The target is an FkbM family methyltransferase from Phaeodactylibacter sp.

Target sequence: MLSEERPHRLQRIWGRLGANRAAFRRICRSNGIALAYSRQRDGLGVLREIFSSRVYANYFPFYEDAAIVDIGAHYGYFSIFASLNAGAEATIIAVEPSQHNYNVLRRNIQDSKVENAYPIRAAVSGQSGEADLFLGRHANHSLFREGMGPVETEKVRSLTLDSLLQEQDLEEVDFLKLDCEGAEYPILLEAGPALLDRITTISLEFHDLKRPDYTGLALARHLKAHGFVIAEFNHSPTVQNRNYGFMVATKALG

Starting nanobody, numbered sequentially along the chain: EVQLVESGGGVVQPGGSLRLSCAASGFTLSEYRMYWYRQAAGIERELIASISAPGRINYVDSVKGRFTISRDNSENTMYLQMNSLRAEDTGLYYCAKKERTRNPSNPYGLTSYLVWGQGTLVTVSS

Folding the sequences together gives this model.
Amino acid sequence: MLSEERPHRLQRIWGRLGANRAAFRRICRSNGIALAYSRQRDGLGVLREIFSSRVYANYFPFYEDAAIVDIGAHYGYFSIFASLNAGAEATIIAVEPSQHNYNVLRRNIQDSKVENAYPIRAAVSGQSGEADLFLGRHANHSLFREGMGPVETEKVRSLTLDSLLQEQDLEEVDFLKLDCEGAEYPILLEAGPALLDRITTISLEFHDLKRPDYTGLALARHLKAHGFVIAEFNHSPTVQNRNYGFMVATKALG
Amino acid sequence: EVQLVESGGGVVQPGGSLRLSCAASGFTLSEYRMYWYRQAAGIERELIASISAPGRINYVDSVKGRFTISRDNSENTMYLQMNSLRAEDTGLYYCAKKERTRNPSNPYGLTSYLVWGQGTLVTVSS
């Protein structure tokens, strides 16, 4: 939240924030999109990662009827990237459990004139029903309280991945993105072989949790056992007490 | 305008072979998941095979090992090679493309429907 007033010290602070917003807007203009800036999640950094470094492009389905599912869509930066880079007939399902983030996601889709991304307000987990979403400080909302202090909650509809695909009439998923703060484990570990057979590429951010099977390595073993090749695996080695990384798992195509 | 034209059907003896073609116009076939369905008299159409844009193929159990789906992208055409034909394979064979649209009952949900060709008749006489 930027102040409208500009005393001398606030003018310096405002100048730095203004430069970041200007850089953010330049990236949006060069891609023909309109996105709400997010300071809660380093919006400029995330935007650069997706649109400038194109970290998702290597295994992205650049064809007309691609089915792309974005679990933990947040403000929709990836989903809108996916719309721009897949064909016009592609289907992007953008799932975000937070009411606030979902409202911004919808607005960003509308303002960017995206017509093939479909926002869904729901949590995706291992069970259908209703869930409590624990609201974190830096947009790290989670279905798991682990690593969070006293926090507010909100109720949200919960779906399994299978229920989501059935609801959206998707038989196959060409690209599944997971950025959901611990839910990646119940989603993937509790998915049956038939469901995993329907997914071609999984791109996920993982956080190693204090539970034995809730680690990136355990996920990698599980996915390899179900026919995936681990194309990328980057556990963060340089930050003490950070237990996160990225993984891309993909099937050999025949 | 999307159009699908099936051909290659005919009358064959049990154990015989046929190759069906599905010529597509109005879209690039290799960029979409494509389907083969069949329909015996008095029965609903059933899915028998599919091929995804990147080339991933699925068959139902009743045709695995006997039928082979393929495509020729330069001809914008999909094929179904049917070997070891049985009387139960008799029916109309359709190729199909899935279209998606917004669900009228749920503005954030999708529903889909299939666009079909006219079909080609396969008769396996015993």
């Amino acid at each position: 939240m930027l102040s409208e007033e500009r005393p001398h010290r606030l003018q310096r602070i405002w100048g730095r924030l203004g430069a970041n917003r200007a850089a953010f807007r330049r990236i949006c203009r060069s891609n023909g999109i309109a996105l709400a800036y997010s300071r809660q999640r380093d919006g400029l950094g995330v935007l650069r990662e997706i649109f400038s470094s194109r970290v998702y492009a290597n295994y992205f389905p650049f064809y007309e009827d691609a089915a792309i599912v974005d679990i933990g869509a947040h403000y929709g930066y990836f989903s809108i990237f996916a719309s721009l880079n897949a064909g016009a007939e592609a289907t992007i399902i953008a799932v975000e459990p937070s009411q606030h983030n979902y409202n911004v996601l919808r607005r960003n889709i509308q303002d960017s004139k995206v017509e093939n991304a479909y926002p869904i307000r729901a949590a995706v987990s291992g069970q259908s029903g209703e869930a409590d979403l624990f609201l974190g400080r830096h947009a790290n909302h989670s279905l798991f309280r682990e690593g969070m202090g006293p926090v507010e909650t909100e109720k949200v509809r919960s779906l399994t991945l299978d229920s989501l695909l059935q609801e959206q009439d998707l038989e196959e998923v060409d690209f599944l993105k997971l950025d959901c703060e611990g839910a990646e484990y119940p989603i993937l570990l509790e998915a049956g072989p038939a469901l995993l057979d329907r997914i071609t590429t999984i791109s996920l951010e993982f956080h190693d949790l204090k539970r034995p099977d809730y680690t990136g390595l355990a996920l990698a073993r599980h996915l390899k056992a179900h026919g995936f090749v681990i194309a990328e695996f980057n556990h963060s080695p340089t930050v003490q007490n950070r237990n996160y990384g990225f993984m891309v798992a993909t099937k050999a195509l025949g | 305008e999307v159009q699908l034209v099936e051909s290659g059907g005919g009358v064959v003896q049990p154990g015989g072979s046929l190759r069906l073609s599905c010529a597509a116009s109005g879209f690039t076939l290799s960029e979409y998941r494509m389907y083969w369905y069949r329909q015996a008299a008095g029965i609903e159409r059933e899915l028998i095979a599919s091929i995804s844009a990147p080339g991933r193929i699925n068959y139902v159990d009743s045709v695995k090992g006997r039928f082979t789906i393929s495509r020729d992208n330069s001809e914008n055409t999909m094929y179904l090679q049917m070997n070891s034909l049985r009387a139960e394979d008799t029916g109309l064979y359709y190729c199909a493309k899935k279209e998606r649209t917004r669900n009228p009952s749920n503005p954030y949900g999708l529903t889909s429907y299939l666009v079909w060709g006219q079909g080609t008749l396969v008769t396996v006489s015993s």

All structures and binding outcomes here come from computed models of the complex, and none is measured.

## Mutant 1

What does Thr111Tyr do in the binder's CDR3?

Predicted affinity is about unchanged, so the starting design remains the running best. Threonine only grazes target Asp169, and the larger tyrosine does no more.

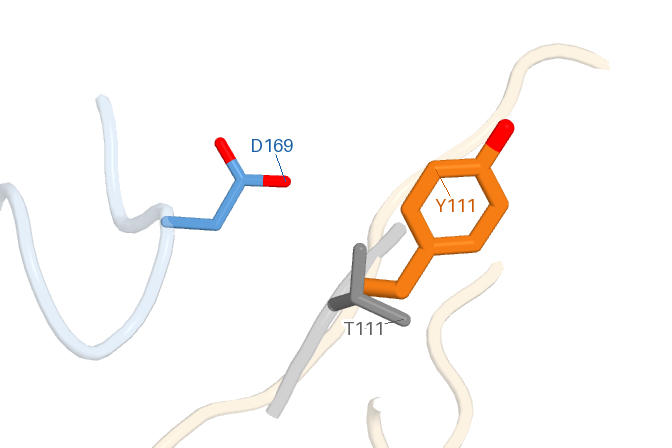
Thr111Tyr near target Asp169, with the old side chain gray, the new one orange and the target blue. The close-ups each come from a single predicted structure, whose polar contacts are dashed; only those that persist from model to model count as bonds in the text.

## Mutant 2

How does reversing a CDR1 charge with Glu31Lys fare?

The calculation is indifferent, and the mutation is dropped. Lysine removes a like-charge pairing with target Glu64 and still rests against it, but the backbone hydrogen bond to target Asp65 disappears. These effects may cancel.

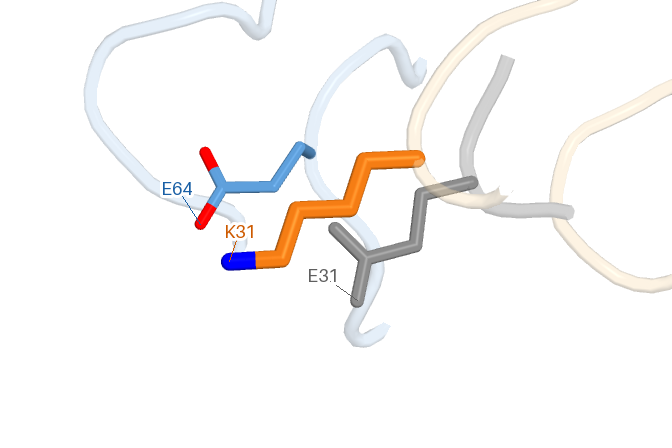
Glu31Lys beside target Glu64.

## Mutant 3

What follows from Pro107Leu+Tyr113Phe in CDR3?

The result is a predicted loss, and neither mutation is kept. Neither original residue holds a steady target contact, and the mutant cannot be placed reliably, so contacts leave this unexplained.

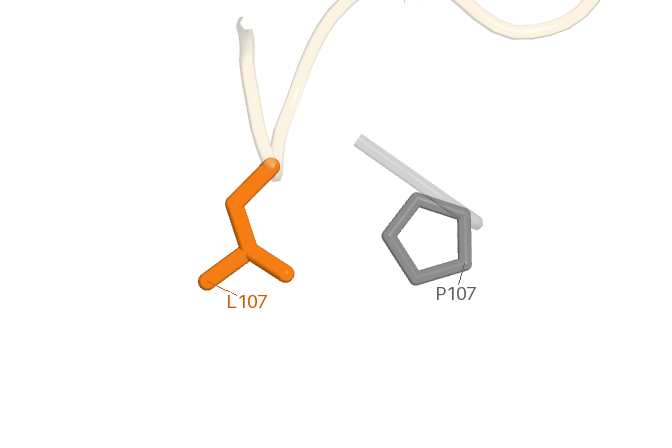
Pro107Leu overlaid on the earlier pose, with no target residue close enough to draw.

## Mutant 4

How does Arg56Ile+Tyr108Arg, spanning CDR2 and CDR3, compare with the running best?

Predicted affinity decreases, and the pair is discarded. Binder Arg56, though near the like charge of target Lys251, hydrogen-bonds to target Thr200 and the Asp197 backbone, while binder Tyr108 only brushes the surface. The mutant's placement is uncertain. Isoleucine's side chain cannot form those bonds, a plausible cost that this pair does not isolate.

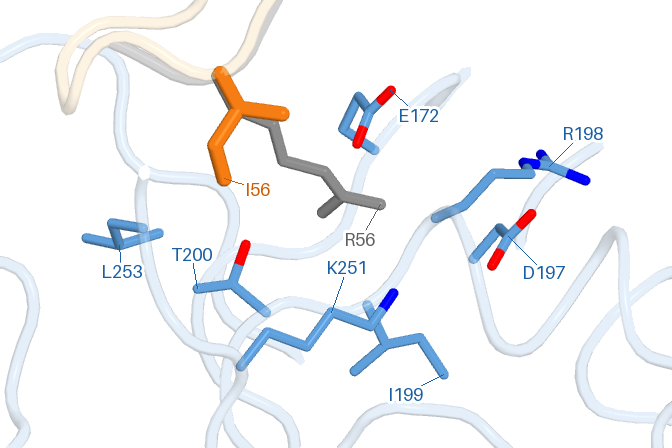
Arg56Ile overlaid on the earlier pose, near target Glu172, Asp197, Thr200 and Lys251.

## Mutant 5

Does Tyr35His in CDR1 matter?

There is no clear predicted change, so tyrosine stays. Its glancing touch on target Glu171 vanishes with histidine, suggesting that it contributes little.

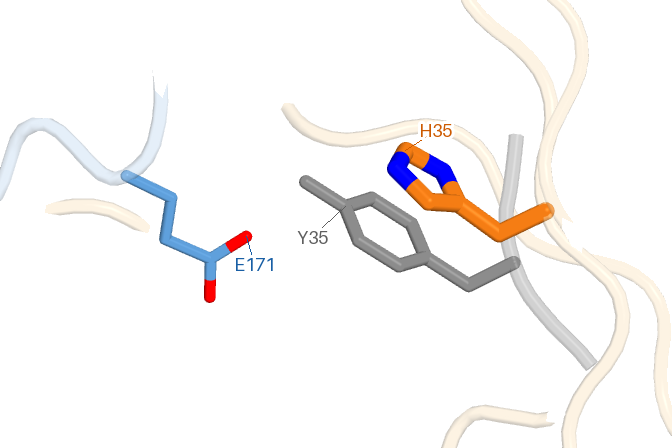
Tyr35His near target Glu171.

## Mutant 6

What happens with Arg33Asn+Tyr108Phe, in CDR1 and CDR3?

The pair is disfavored by the calculation and set aside. Binder Arg33 lies against target Glu172 and makes a backbone hydrogen bond to target Asp65, whereas binder Tyr108 hardly engages. No dependable pose emerges for the mutant. Losing a positive charge among acidic residues may hurt, although either mutation could be responsible.

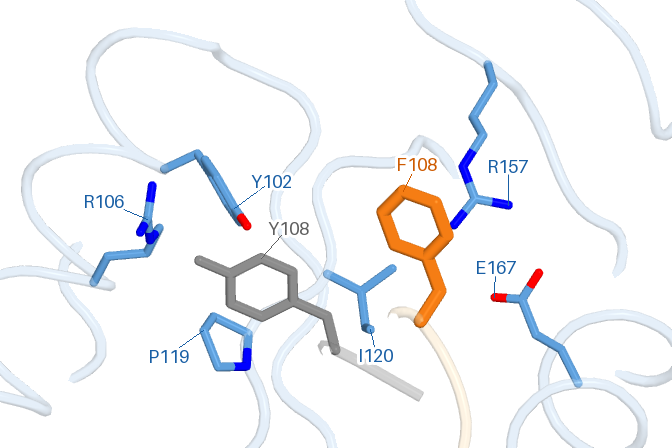
Tyr108Phe with target Tyr102, Pro119, Ile120 and Arg157.

## Mutant 7

Which way does Tyr32Phe+Ser112Asp move the prediction?

Predicted affinity decreases, leaving the running best as it is. In CDR1, Tyr32 nestles against target Glu64, Asp65 and Glu89; in CDR3, Ser112 hydrogen-bonds to target Asp169. The new contacts are uncertain, but aspartate could repel Asp169, and the missing tyrosine hydroxyl could matter too.

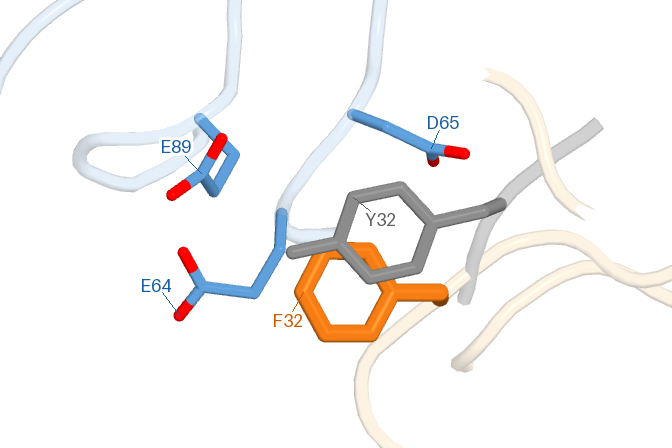
Tyr32Phe among target Glu64, Asp65 and Glu89.

## Mutant 8

What is the effect of Glu31Met+Tyr108Arg, in CDR1 and CDR3?

It brings a predicted gain and becomes the running best. Methionine removes the like charge beside target Glu64 and lies against both Tyr63 and Glu64, while its backbone hydrogen bond shifts from Asp65 to Glu64. Binder Arg108 leans on target Arg157 despite their shared charge and forms a backbone hydrogen bond to target Gln168.

Nearby, binder Leu110 gains contact with Gln168 and a backbone hydrogen bond with target Glu167. Both loops may sit better, but the credit cannot be divided.

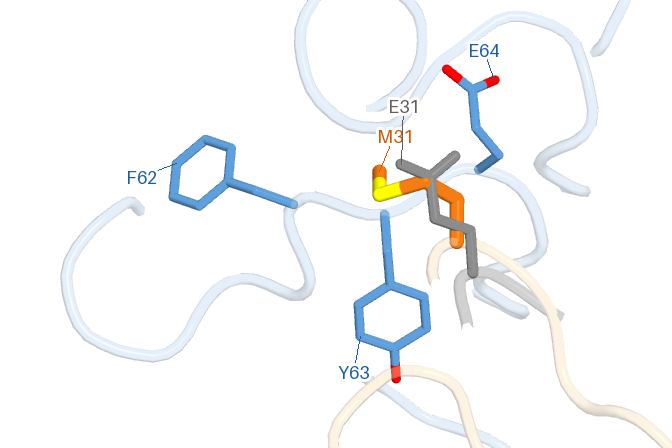
Glu31Met beside target Phe62, Tyr63 and Glu64.

## Mutant 9

How does the running best respond to Arg33Leu in CDR1?

The predicted loss is large, so arginine stays. With Arg33 the binder engages target Asp65 and Glu172; with leucine it finds no convincing position. This acidic patch probably prefers a long, positive side chain, which also fits the earlier result involving asparagine.

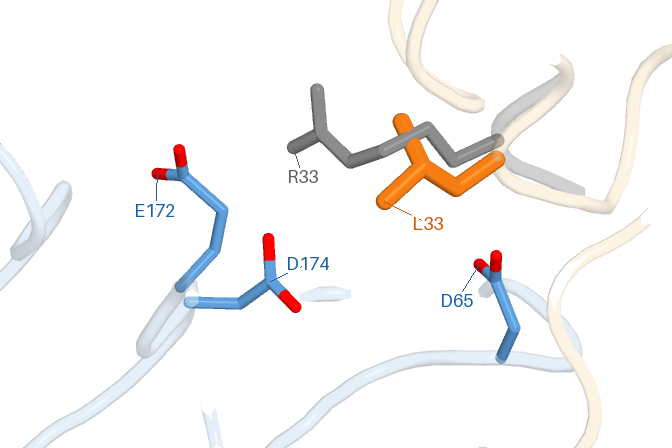
Arg33Leu overlaid on the earlier pose, with target Asp65, Glu172 and Asp174.

## Mutant 10

What comes of Ser105Leu+Leu114His in CDR3?

Predicted affinity holds roughly level, and the pair is not adopted. Neither position steadily touches the target before or after. The backbone hydrogen bond between binder Leu110 and target Glu167 is lost without evident net cost.

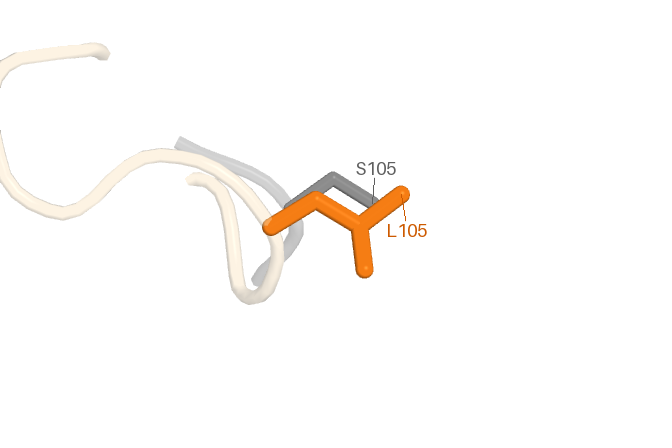
Ser105Leu, with no target residue close enough to draw.

## Mutant 11

How do two new CDR3 tyrosines, Lys97Tyr+Leu110Tyr, fare?

They are strongly disfavored by the calculation and discarded. Binder Lys97 forms a salt bridge with target Glu89, while binder Leu110 fits against target Tyr118 and Gln168 and makes backbone hydrogen bonds there with Glu167 and Gln168. The mutant has no trustworthy pose. The lost charge, crowding at position 110, or both may explain this.

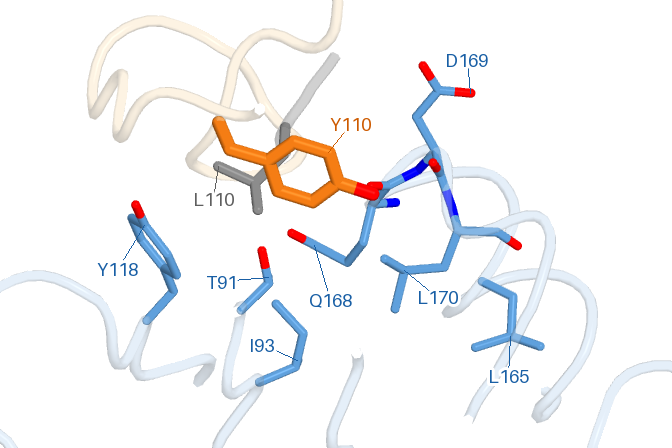
Leu110Tyr overlaid on the earlier pose, near target Thr91, Ile93, Tyr118 and Gln168.

## Mutant 12

Does Arg108Asp+Thr111Tyr in CDR3 shift the outcome?

The prediction is essentially level, and the running best stands. Aspartate turns the like-charge pairing with target Arg157 into a salt bridge and keeps the backbone hydrogen bond to target Gln168, but binder Leu110 loses its own bond to Gln168. Position 111 still only skims target Asp169. An added salt bridge does not guarantee a predicted gain.

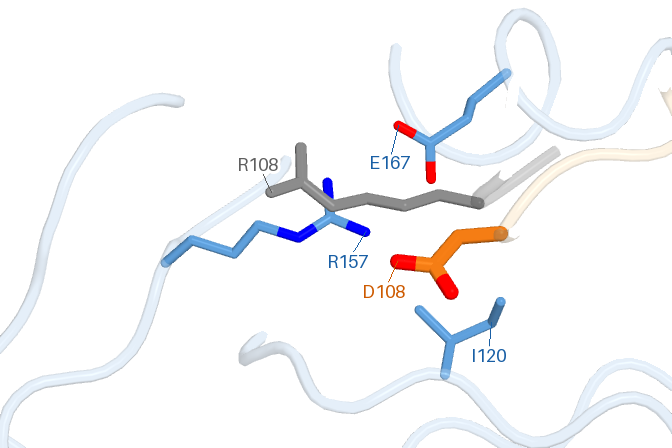
Arg108Asp with target Ile120, Arg157 and Glu167.

## Mutant 13

What does the CDR3 mutation Tyr113Phe do alone?

It is about neutral in the calculation and is not kept. Neither ring has a lasting target contact. Elsewhere, binder Pro54 gains contact with target Leu253, while binder Leu110 loses its backbone bond to target Glu167. This tolerance points toward Pro107Leu as the liability in mutant 3, although the background differs.

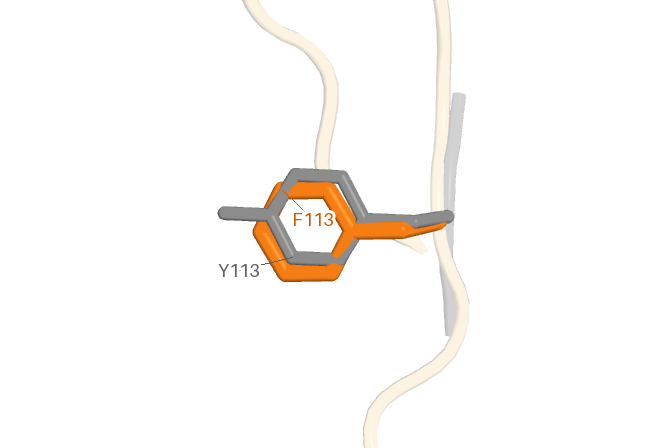
Tyr113Phe, with no target residue near enough to show.

## Mutant 14

Where does Glu99Arg+Ser105Leu, both in CDR3, leave the design?

Predicted affinity increases greatly, making this the running best. Binder Glu99 sits near the like charge of target Glu89, and arginine forms a salt bridge there instead. Position 105 still lacks steady contact, and binder Leu110 loses its backbone hydrogen bond to target Gln168. Turning repulsion into attraction is the likeliest explanation, though Glu99Arg is not tested alone.

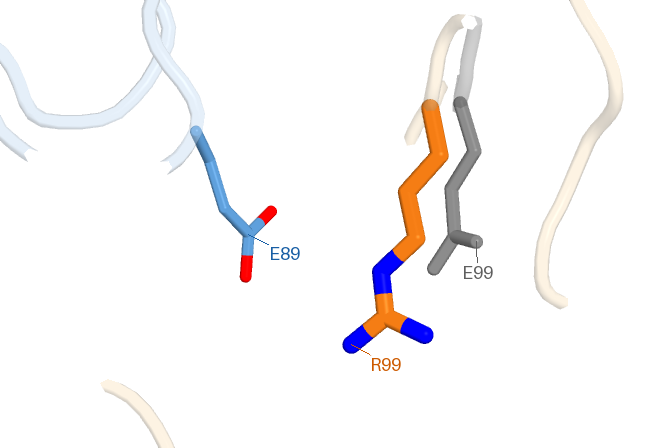
Glu99Arg beside target Glu89.

## Mutant 15

What happens when Leu114His is made by itself in CDR3?

It is favored by the calculation and carried forward. Neither leucine nor histidine steadily touches the target, so the contacts do not explain the predicted gain. Its neutral showing within mutant 10 suggests that the surrounding sequence matters.

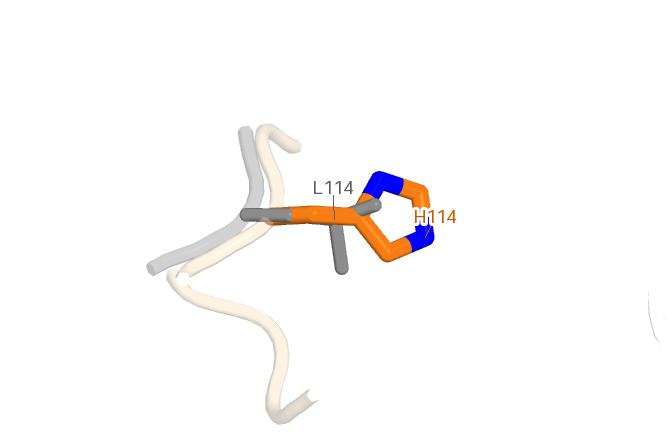
Leu114His, with no target residue near enough to show.

## What the predictions favor

The overall best design carries Glu31Met+Glu99Arg+Ser105Leu+Tyr108Arg+Leu114His. It shows a large predicted gain over the start, with moderate confidence in the modelled interface.

Final sequence: EVQLVESGGGVVQPGGSLRLSCAASGFTLSMYRMYWYRQAAGIERELIASISAPGRINYVDSVKGRFTISRDNSENTMYLQMNSLRAEDTGLYYCAKKRRTRNPLNPRGLTSYHVWGQGTLVTVSS

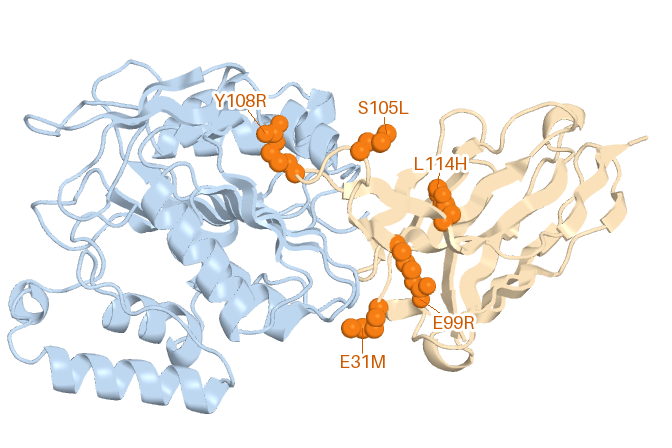
The final complex, with the target pale blue, the binder pale orange and side chains that differ from the start as orange spheres.

The predictions favor positive side chains facing this target's acidic loops. Binder Lys97 and Arg99 pair with target Glu89, Lys98 with target Glu171, Arg33 with target Asp174, and Arg56 with target Glu172 and Asp197. Of these, only Arg33 is tested by a single mutation.

Uncharged residues complete the modelled interface. Nonpolar Met31, Ala53 and Pro54 on the binder gather around target Tyr63, and binder Leu110 rests against target Tyr118 and Gln168. Binder Tyr32 and Ser112 supply hydrogen bonds to target Glu89 and Asp169, respectively. Binder position 108 appears to accept either charge, and positions 35, 111 and 113 tolerate the replacements tried.

The calculation disfavors replacing Arg33 with leucine. With less certainty, because the evidence comes from paired mutations, it also argues against acidic side chains at binder positions 99 and 112, removing the charge at 56 or 97, a bulky ring at 110, and replacing Pro107.